# Tuning a nanobody against a bacterial DUF433 protein

Our target is a bacterial DUF433 domain-containing protein, or possibly one domain of it: MENQLIVRDPEILSGIPIFKGTRVPVKNLVDYLEAGDSLEDFLDDFPTMQKEKVVKFLNLSIKYYLAHDYESAA

We start from this nanobody: QVQLQESGGGLVQAGGSLRLSCAASGSFLAAYNMGWYRQAPGKEREQVAGIDYDGSTNYADSVKGRFTISRDNDTVYLQMNSLKPEDTAVYYCAAIPVFAKPTSSRALYWGQGTQVTVSS

Structure prediction before any mutation:
């Protein structure tokens, strides 16, 4: 189980959530997508990001939401 | 989502001062370098001042020594002294992702703008 896809480092932007192994804020991914930019646009602007890591983050986030949404309704 | 709102514009005599404020809403700005831009009628928008996440500042040659950019967590300021008629423009606040590669340092968010008019 990969428990450290997202980390906080107090020396990087005062500890906001970033993707482990990079200095890229998780918030920037969200902001790009909300602005209508593609994943490709995001990756072009942040070349230290690996596409696989972003896809894994989205997949895990969606799986978590779906599991809690279905189960909490029961 | 970050929303930017400028304030502090208005009419001022040449030689006067104004202080612009740019309030952020909806999100923290720690992930962004901030800048002030202006656009005069018939001209292209230009950056007049920038402030990076670490507090480093930069200025256009036309405003050096007269304008000062500063920031706190959710607000960016532009102190404008010794104003000239050529400073007349709509001033925009902008947010640029901090660690994007240098060749793609584009603003992701823009404010609506505030008019500054300097009369002679």
């Amino acid at each position: 189980m990969e428990n450290q896809l997202i980390v906080r480092d107090p020396e990087i932007l005062s500890g906001i959530p970033i993707f482990k192994g990079t200095r890229v804020p998780v918030k920037n991914l969200v902001d790009y997508l909300e602005a209508g930019d593609s994943l490709e646009d995001f990756l072009d602007d942040f070349p230290t990001m690996q596409k696989e890591k972003v896809v894994k983050f989205l997949n895990l986030s969606i799986k978590y939401y779906l599991a809690h949404d279905y189960e909490s309704a029961a | 989502q970050v929303q930017l709102q400028e304030s502090g514009g208005g009419l001022v005599q040449a030689g006067g001062s104004l202080r612009l404020s740019c309030a952020a809403s909806g999100s923290f700005l720690a992930a962004y370098n901030m800048g002030w831009y202006r656009q005069a009628p018939g001209k292209e928008r230009e950056q007049v001042a920038g402030i990076d996440y670490d507090g480093s500042t930069n200025y256009a040659d036309s405003v050096k020594g007269r304008f000062t950019i500063s920031r706190d967590n959710d607000t960016v300021y532009l102190q404008m002294n010794s104003l000239k008629p050529e400073d007349t423009a709509v001033y925009y606040c902008a947010a640029i992702p901090v660690f994007a590669k240098p060749t793609s340092s584009r603003a992701l968010y823009w404010g609506q703008g505030t008019q500054v008019t300097v009369s002679s």

Let's look at the site. The target's helices supply Lys27, Asn28, Tyr32 and the acidic Asp31, Glu34, Asp41, Asp44 and Asp45. Its loops add Arg23, Asp37 and the nonpolar Leu13, Ile16, Pro17, Pro25, Phe46 and Pro47. Numbering runs sequentially along each chain, with no antibody scheme.

Every structure and outcome here is a model's prediction, untested at the bench. We compare each mutant with the baseline, the best design so far. Initially that is the starting nanobody, which the model cannot place reliably on the target.

## Ala30Ser

We begin in CDR1 with Ala30Ser, which ranks about the same as the baseline. Serine adds a hydroxyl, but neither version settles on the target, so we have no contacts to compare. Alanine stays.

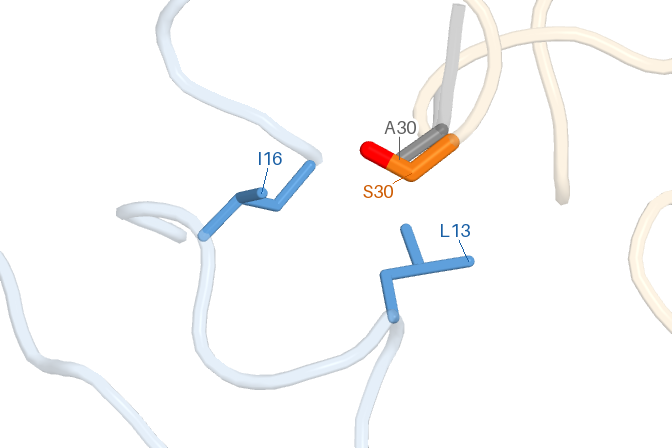
Ala30Ser is shown with target Leu13 and Ile16, the old side chain in gray, the new in orange and the target's residues in blue. Only one of the repeated predictions is pictured each time, with dashes for its possible hydrogen bonds; the text goes by what most predictions agree on, which may be fewer bonds.

## Arg106His

In CDR3, Arg106His leaves the ranking essentially unchanged. A long, positive side chain becomes a mostly neutral ring, yet the nanobody's placement remains uncertain. We keep arginine.

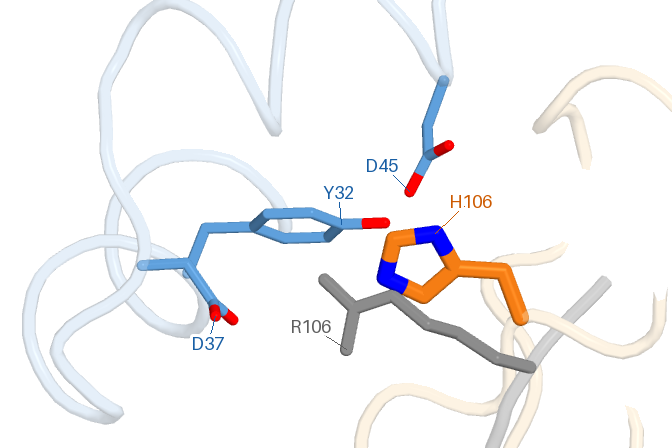
Arg106His appears with target Tyr32, Asp37 and Asp45.

## Arg106Tyr

Arg106Tyr is about as likely to bind as the baseline, by the model. The larger aromatic ring brings no dependable binding arrangement either, and we set it aside.

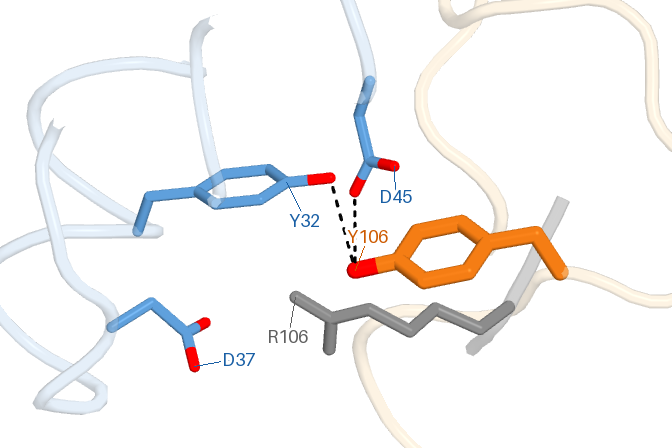
Here is Arg106Tyr beside target Tyr32, Asp37 and Asp45.

## Ala100Val

Ala100Val, also in CDR3, ranks better. The nanobody now takes a definite position, with its Val100 resting against target Asp45 and Phe46. Valine's extra methyl groups plausibly reach the phenylalanine ring and supply nonpolar contact that alanine is too short to make. This mutant becomes the baseline.

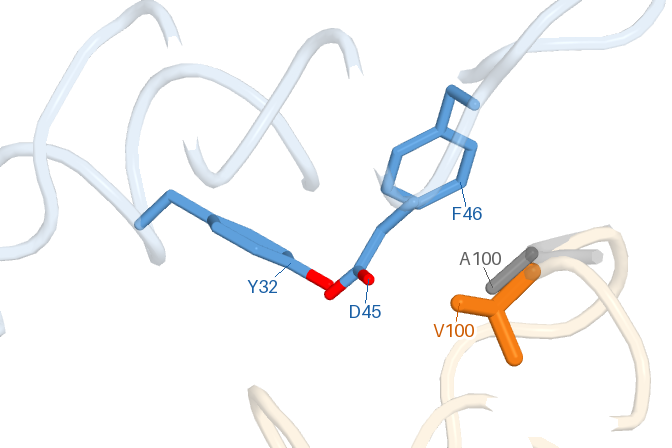
Ala100Val is drawn with target Tyr32, Asp45 and Phe46.

## Tyr32Ser

Both chains have a Tyr32, and mutating the nanobody's, in CDR1, gives us Tyr32Ser, which ranks far worse. The tyrosine hydrogen-bonds to target Asp31, whereas the serine mutant cannot be placed reliably. Serine has a hydroxyl too, but probably lacks the reach and surface of the ring. Tyrosine stays.

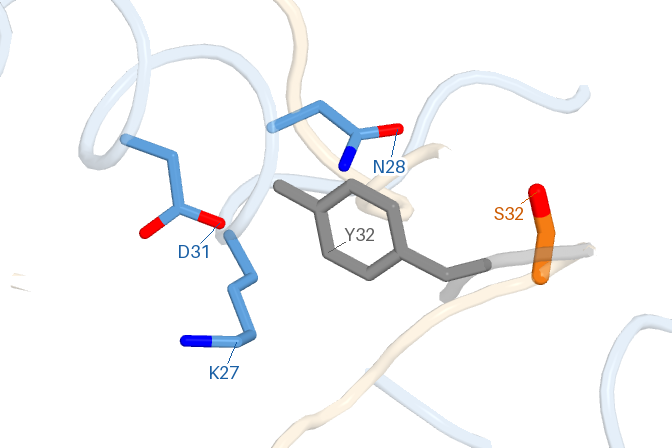
The Tyr32Ser mutant is laid onto the earlier design's pose, with target Lys27, Asn28 and Asp31.

## Phe28Tyr

With Phe28Tyr in CDR1, the ranking hardly moves. Phenylalanine lies against target Lys27, and tyrosine keeps that contact while also reaching target Ile16 and Pro17. The wider contact brings no clear predicted benefit, so we retain phenylalanine.

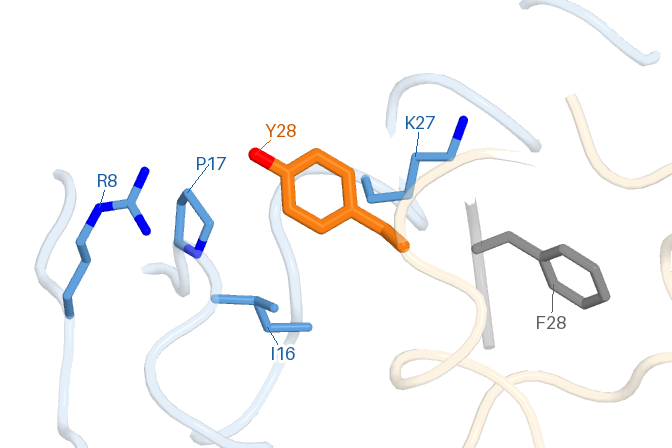
Phe28Tyr appears alongside target Arg8, Ile16, Pro17 and Lys27.

## Ile96Arg

The CDR3 mutation Ile96Arg makes binding more likely, by the model. Neither side chain touches the target consistently, so contacts don't explain this. Added positive charge might suit the acidic site from a distance, or the loop might sit differently, but those are guesses. Arg96 joins Val100 in the baseline.

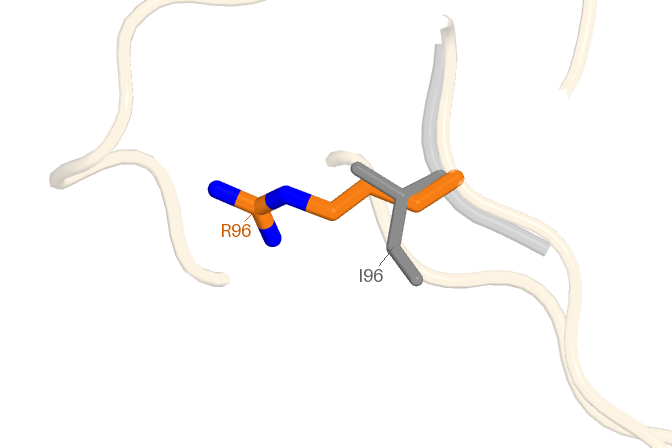
Ile96Arg is shown with no target residue close enough to draw.

## Pro97Ala

Next door, Pro97Ala ranks far worse. Proline nestles against target Asn28 and Phe46, which alanine only grazes. New contacts, from nanobody Ser104 to target Asp45 and from nanobody Arg106 to target Tyr32, do not compensate. Proline may provide both a snug fit and a restrained CDR3 backbone, and we keep it.

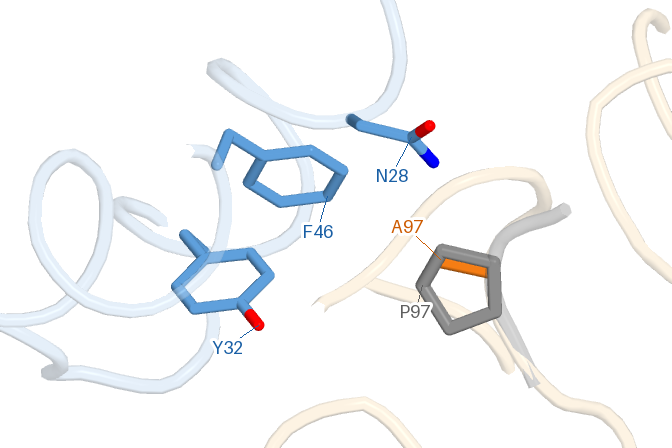
Pro97Ala is seen with target Asn28, Tyr32 and Phe46.

## Val98Met

The model finds Val98Met much less likely to bind. Methionine preserves valine's contact with target Leu13, reaches target Pro25 and gains a backbone hydrogen bond to target Asn28. Nanobody Pro97, Arg106 and Leu108 also meet target Tyr32.

But notice what disappears: the hydrogen bonds from nanobody Tyr32 to target Asn28 and from nanobody Ser104 to target Asp45. The longer side chain may shift the interface at their expense. Valine stays.

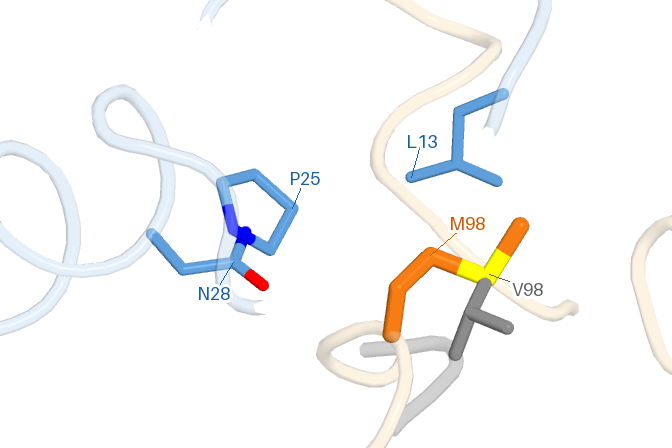
Val98Met is drawn beside target Leu13, Pro25 and Asn28.

## Val100Tyr

Val100Tyr ranks far worse than the baseline. Where valine fits against target Asp45 and Phe46, tyrosine leaves the whole nanobody without a dependable placement. Its ring is probably too bulky here, so we keep valine.

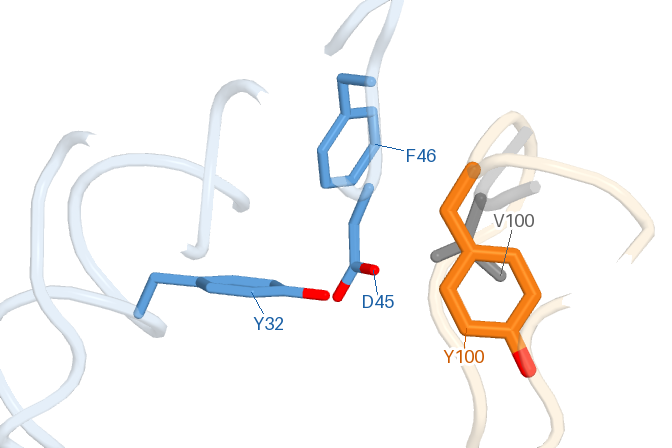
Val100Tyr appears with target Tyr32, Asp45 and Phe46.

## Tyr109Trp

Further along CDR3, Tyr109Trp comes out roughly level. Tyrosine only brushes target Asp31 and Tyr32. The broader tryptophan leans on target Tyr32, and nanobody Arg106 gains packing against target Asp45. Again, extra contact brings no clear advantage, and the baseline stands.

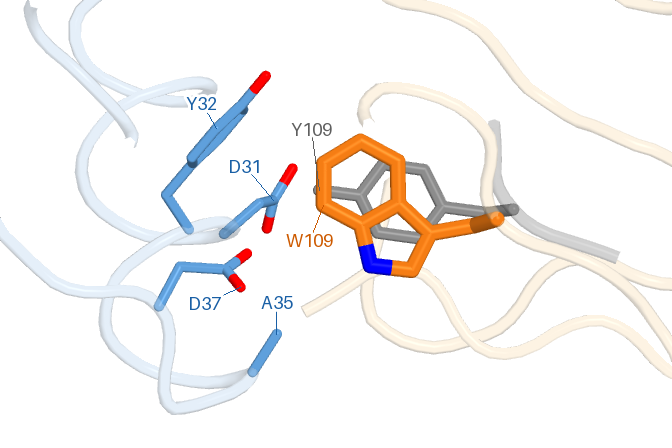
Tyr109Trp is shown with target Asp31, Tyr32, Ala35 and Asp37.

## Val100Gln

Binding becomes much less likely with Val100Gln, by the model. Glutamine still lies against target Asp45 and hydrogen-bonds to it and to target Tyr32, but valine's contact with target Phe46 is gone. Elsewhere, nanobody Pro97 gains contact with target Tyr32, and nanobody Leu108 with target Asp31 and Tyr32. Apparently these gains cannot replace a compact nonpolar group beside the phenylalanine. Valine remains.

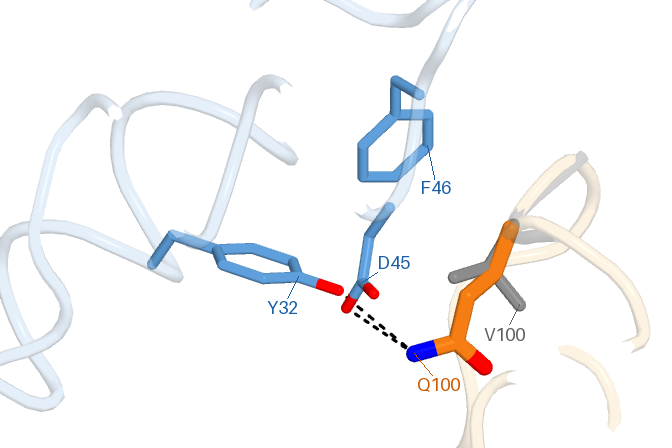
Here is Val100Gln with target Tyr32, Asp45 and Phe46.

## Ser104Asn

Ser104Asn, in CDR3, ranks worse. Both residues hydrogen-bond to target Asp45. Asparagine also presses against it, and nanobody Leu108 picks up target Tyr32. The contacts show no obvious cause, though the larger amide may suit the loop less well. We keep serine.

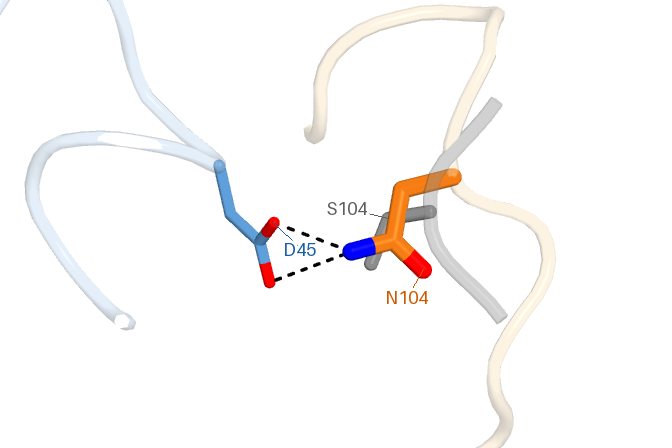
Ser104Asn is drawn next to target Asp45.

## Val100Trp

With Val100Trp, the design ranks far worse. Valine's fit against target Asp45 and Phe46 gives way to an uncertain placement of the nanobody. As with tyrosine, the likely trouble is too little room for a large ring, and the mutation is dropped.

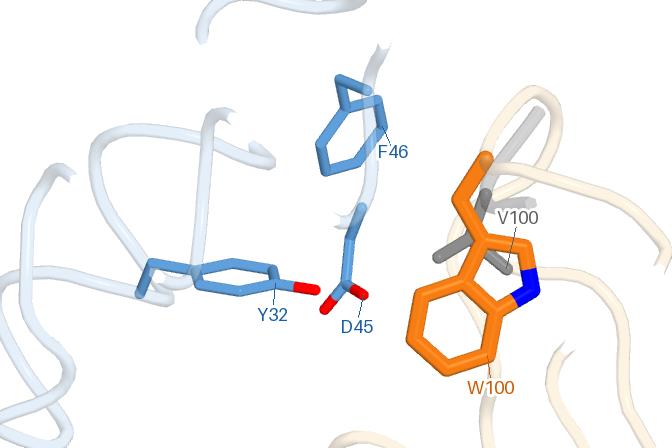
Val100Trp is seen beside target Tyr32, Asp45 and Phe46.

## Arg106Phe

Arg106Phe is much less likely to bind, by the model. In this baseline, arginine forms salt bridges with target Asp41, Asp44 and Asp45, and it also rests on that Asp41 and hydrogen-bonds to its backbone. Uncharged phenylalanine makes no lasting target contact, although nanobody Leu108 gains one with target Tyr32.

Why do histidine and tyrosine cost nothing in the starting design? Presumably it has no settled interface, and so no stable salt bridges to lose. Arginine stays.

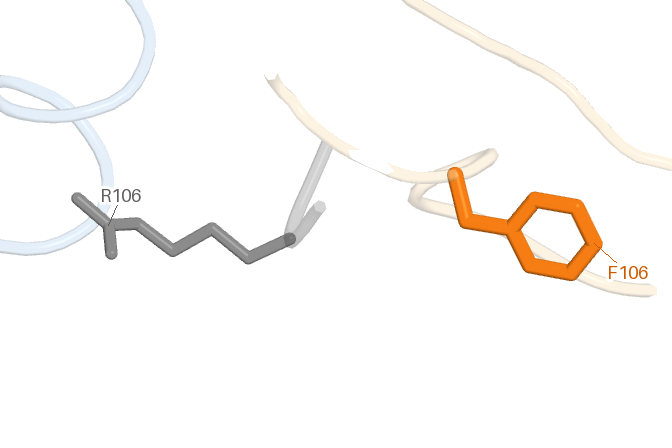
Arg106Phe is shown with the old binder laid onto the new pose and no target residue near enough to draw.

## Arg106Asn

Arg106Asn also ranks far worse. Short, neutral asparagine merely skims target Asp41 and Asp45, and the salt bridges vanish. Polarity alone seems insufficient: this acidic patch appears to favor the charge and reach of arginine, which we retain.

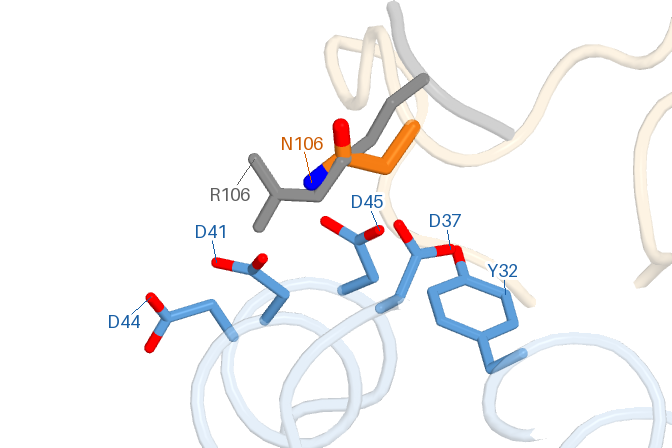
Arg106Asn appears with target Tyr32, Asp37, Asp41, Asp44 and Asp45.

## Met34Leu

Back in CDR1, Met34Leu ranks better. Neither residue keeps in touch with the target, but contacts appear elsewhere: nanobody Phe28 with target Pro17, nanobody Ala30 with target Leu13, and nanobody Arg106 with target Tyr32. Branched leucine may alter the nanobody's internal packing and so present the loops more favorably. We carry it forward with Arg96 and Val100.

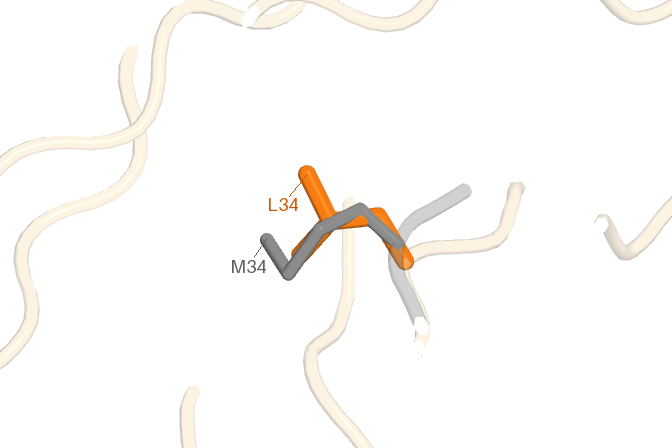
Met34Leu is shown without target residues, as none lies close enough.

## Tyr32Asp

The nanobody mutation Tyr32Asp makes binding far less likely, by the model. Tyrosine hydrogen-bonds to target Lys27 and Asp31 and lies against the latter. Aspartate forms a salt bridge with that lysine but puts negative charge close to target Asp31.

Nanobody Phe28 also loses target Ile16 and Pro17, and nanobody Ala30 loses target Leu13. In exchange, nanobody Val98 gains a backbone hydrogen bond to target Asn28, and nanobody Phe99 meets target Ile12 and Pro25. Repulsion and lost CDR1 packing probably outweigh those gains. We keep tyrosine.

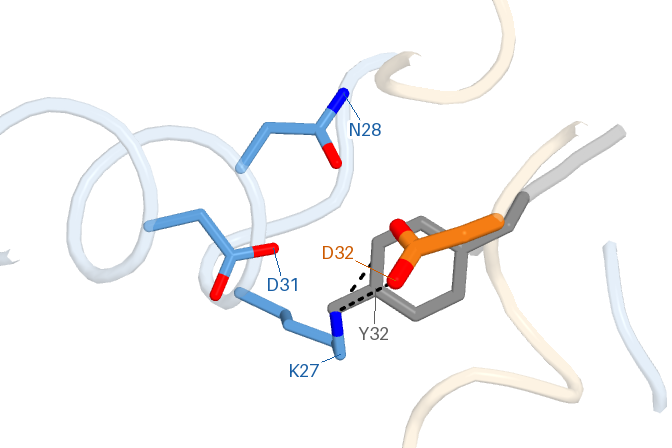
Nanobody Tyr32Asp is drawn with target Lys27, Asn28 and Asp31.

## Phe99Tyr

Phe99Tyr, in CDR3, makes no appreciable difference to the ranking. Either ring sits against target Leu13 and Arg23, suggesting that the hydroxyl is tolerated but adds little. Phenylalanine stays.

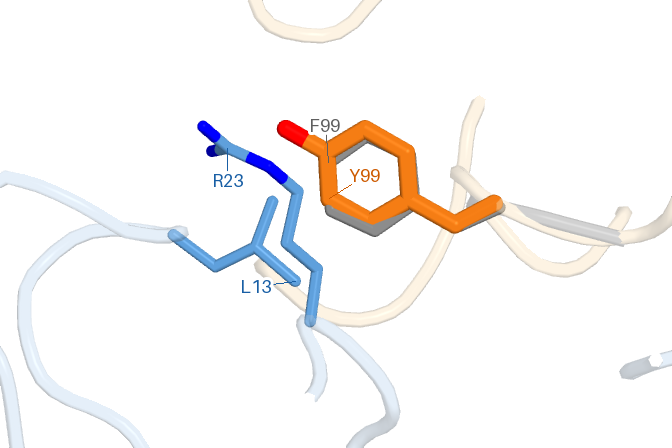
Phe99Tyr appears beside target Leu13 and Arg23.

## Met34Leu, Ile96Arg and Ala100Val together

Our best design carries these three mutations: QVQLQESGGGLVQAGGSLRLSCAASGSFLAAYNLGWYRQAPGKEREQVAGIDYDGSTNYADSVKGRFTISRDNDTVYLQMNSLKPEDTAVYYCAARPVFVKPTSSRALYWGQGTQVTVSS

It ranks far better than the starting nanobody, although the model has only moderate confidence in its interface.

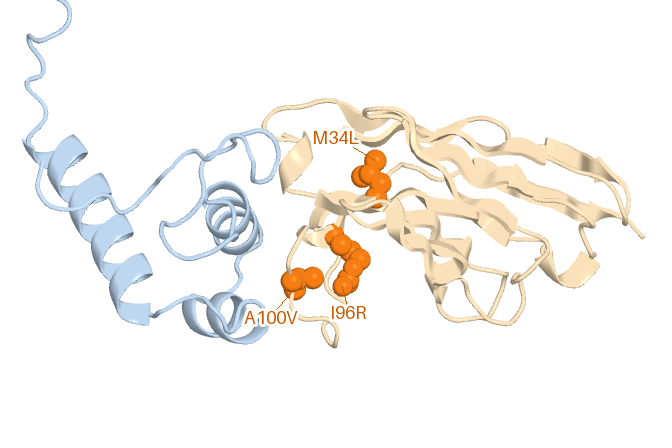
The whole final complex has the target in pale blue, the binder in pale orange and the side chains that differ from the start as orange spheres.

So what does this target want? The predictions favor compact nonpolar side chains beside target Phe46, namely nanobody Pro97 and Val100. At position 100, alanine seems too small, tyrosine and tryptophan too large, and glutamine too polar. Nanobody Val98 and Phe99 cover target Leu13, while nanobody Phe28, Ala30 and Ala31 extend the packing across target Ile16, Pro17 and Pro25. Phenylalanine and tyrosine serve about equally at binder positions 28 and 99.

Along the acidic surface, the predictions favor hydrogen-bond donors and positive charge. Nanobody Tyr32 reaches target Lys27 and Asp31, and the nanobody's small Ser104 bonds to target Asp45. Nanobody Arg106 pairs with target Asp37 in the final design, so its acidic partner can vary. Nanobody Lys101, which is never mutated, forms a salt bridge with target Asp44, while nanobody Leu108 and Tyr109 lie against target Asp31. Away from direct contact, leucine at binder position 34 and arginine at 96 are preferred, probably for indirect reasons.

Once that interface is in place, the predictions argue against shortening the nanobody's Tyr32 or making it acidic, trading its Pro97 for alanine, lengthening its Val98 or Ser104, and removing the charge from its Arg106. They favor preserving the snug nonpolar fit and the existing polar partnerships over simply adding contacts.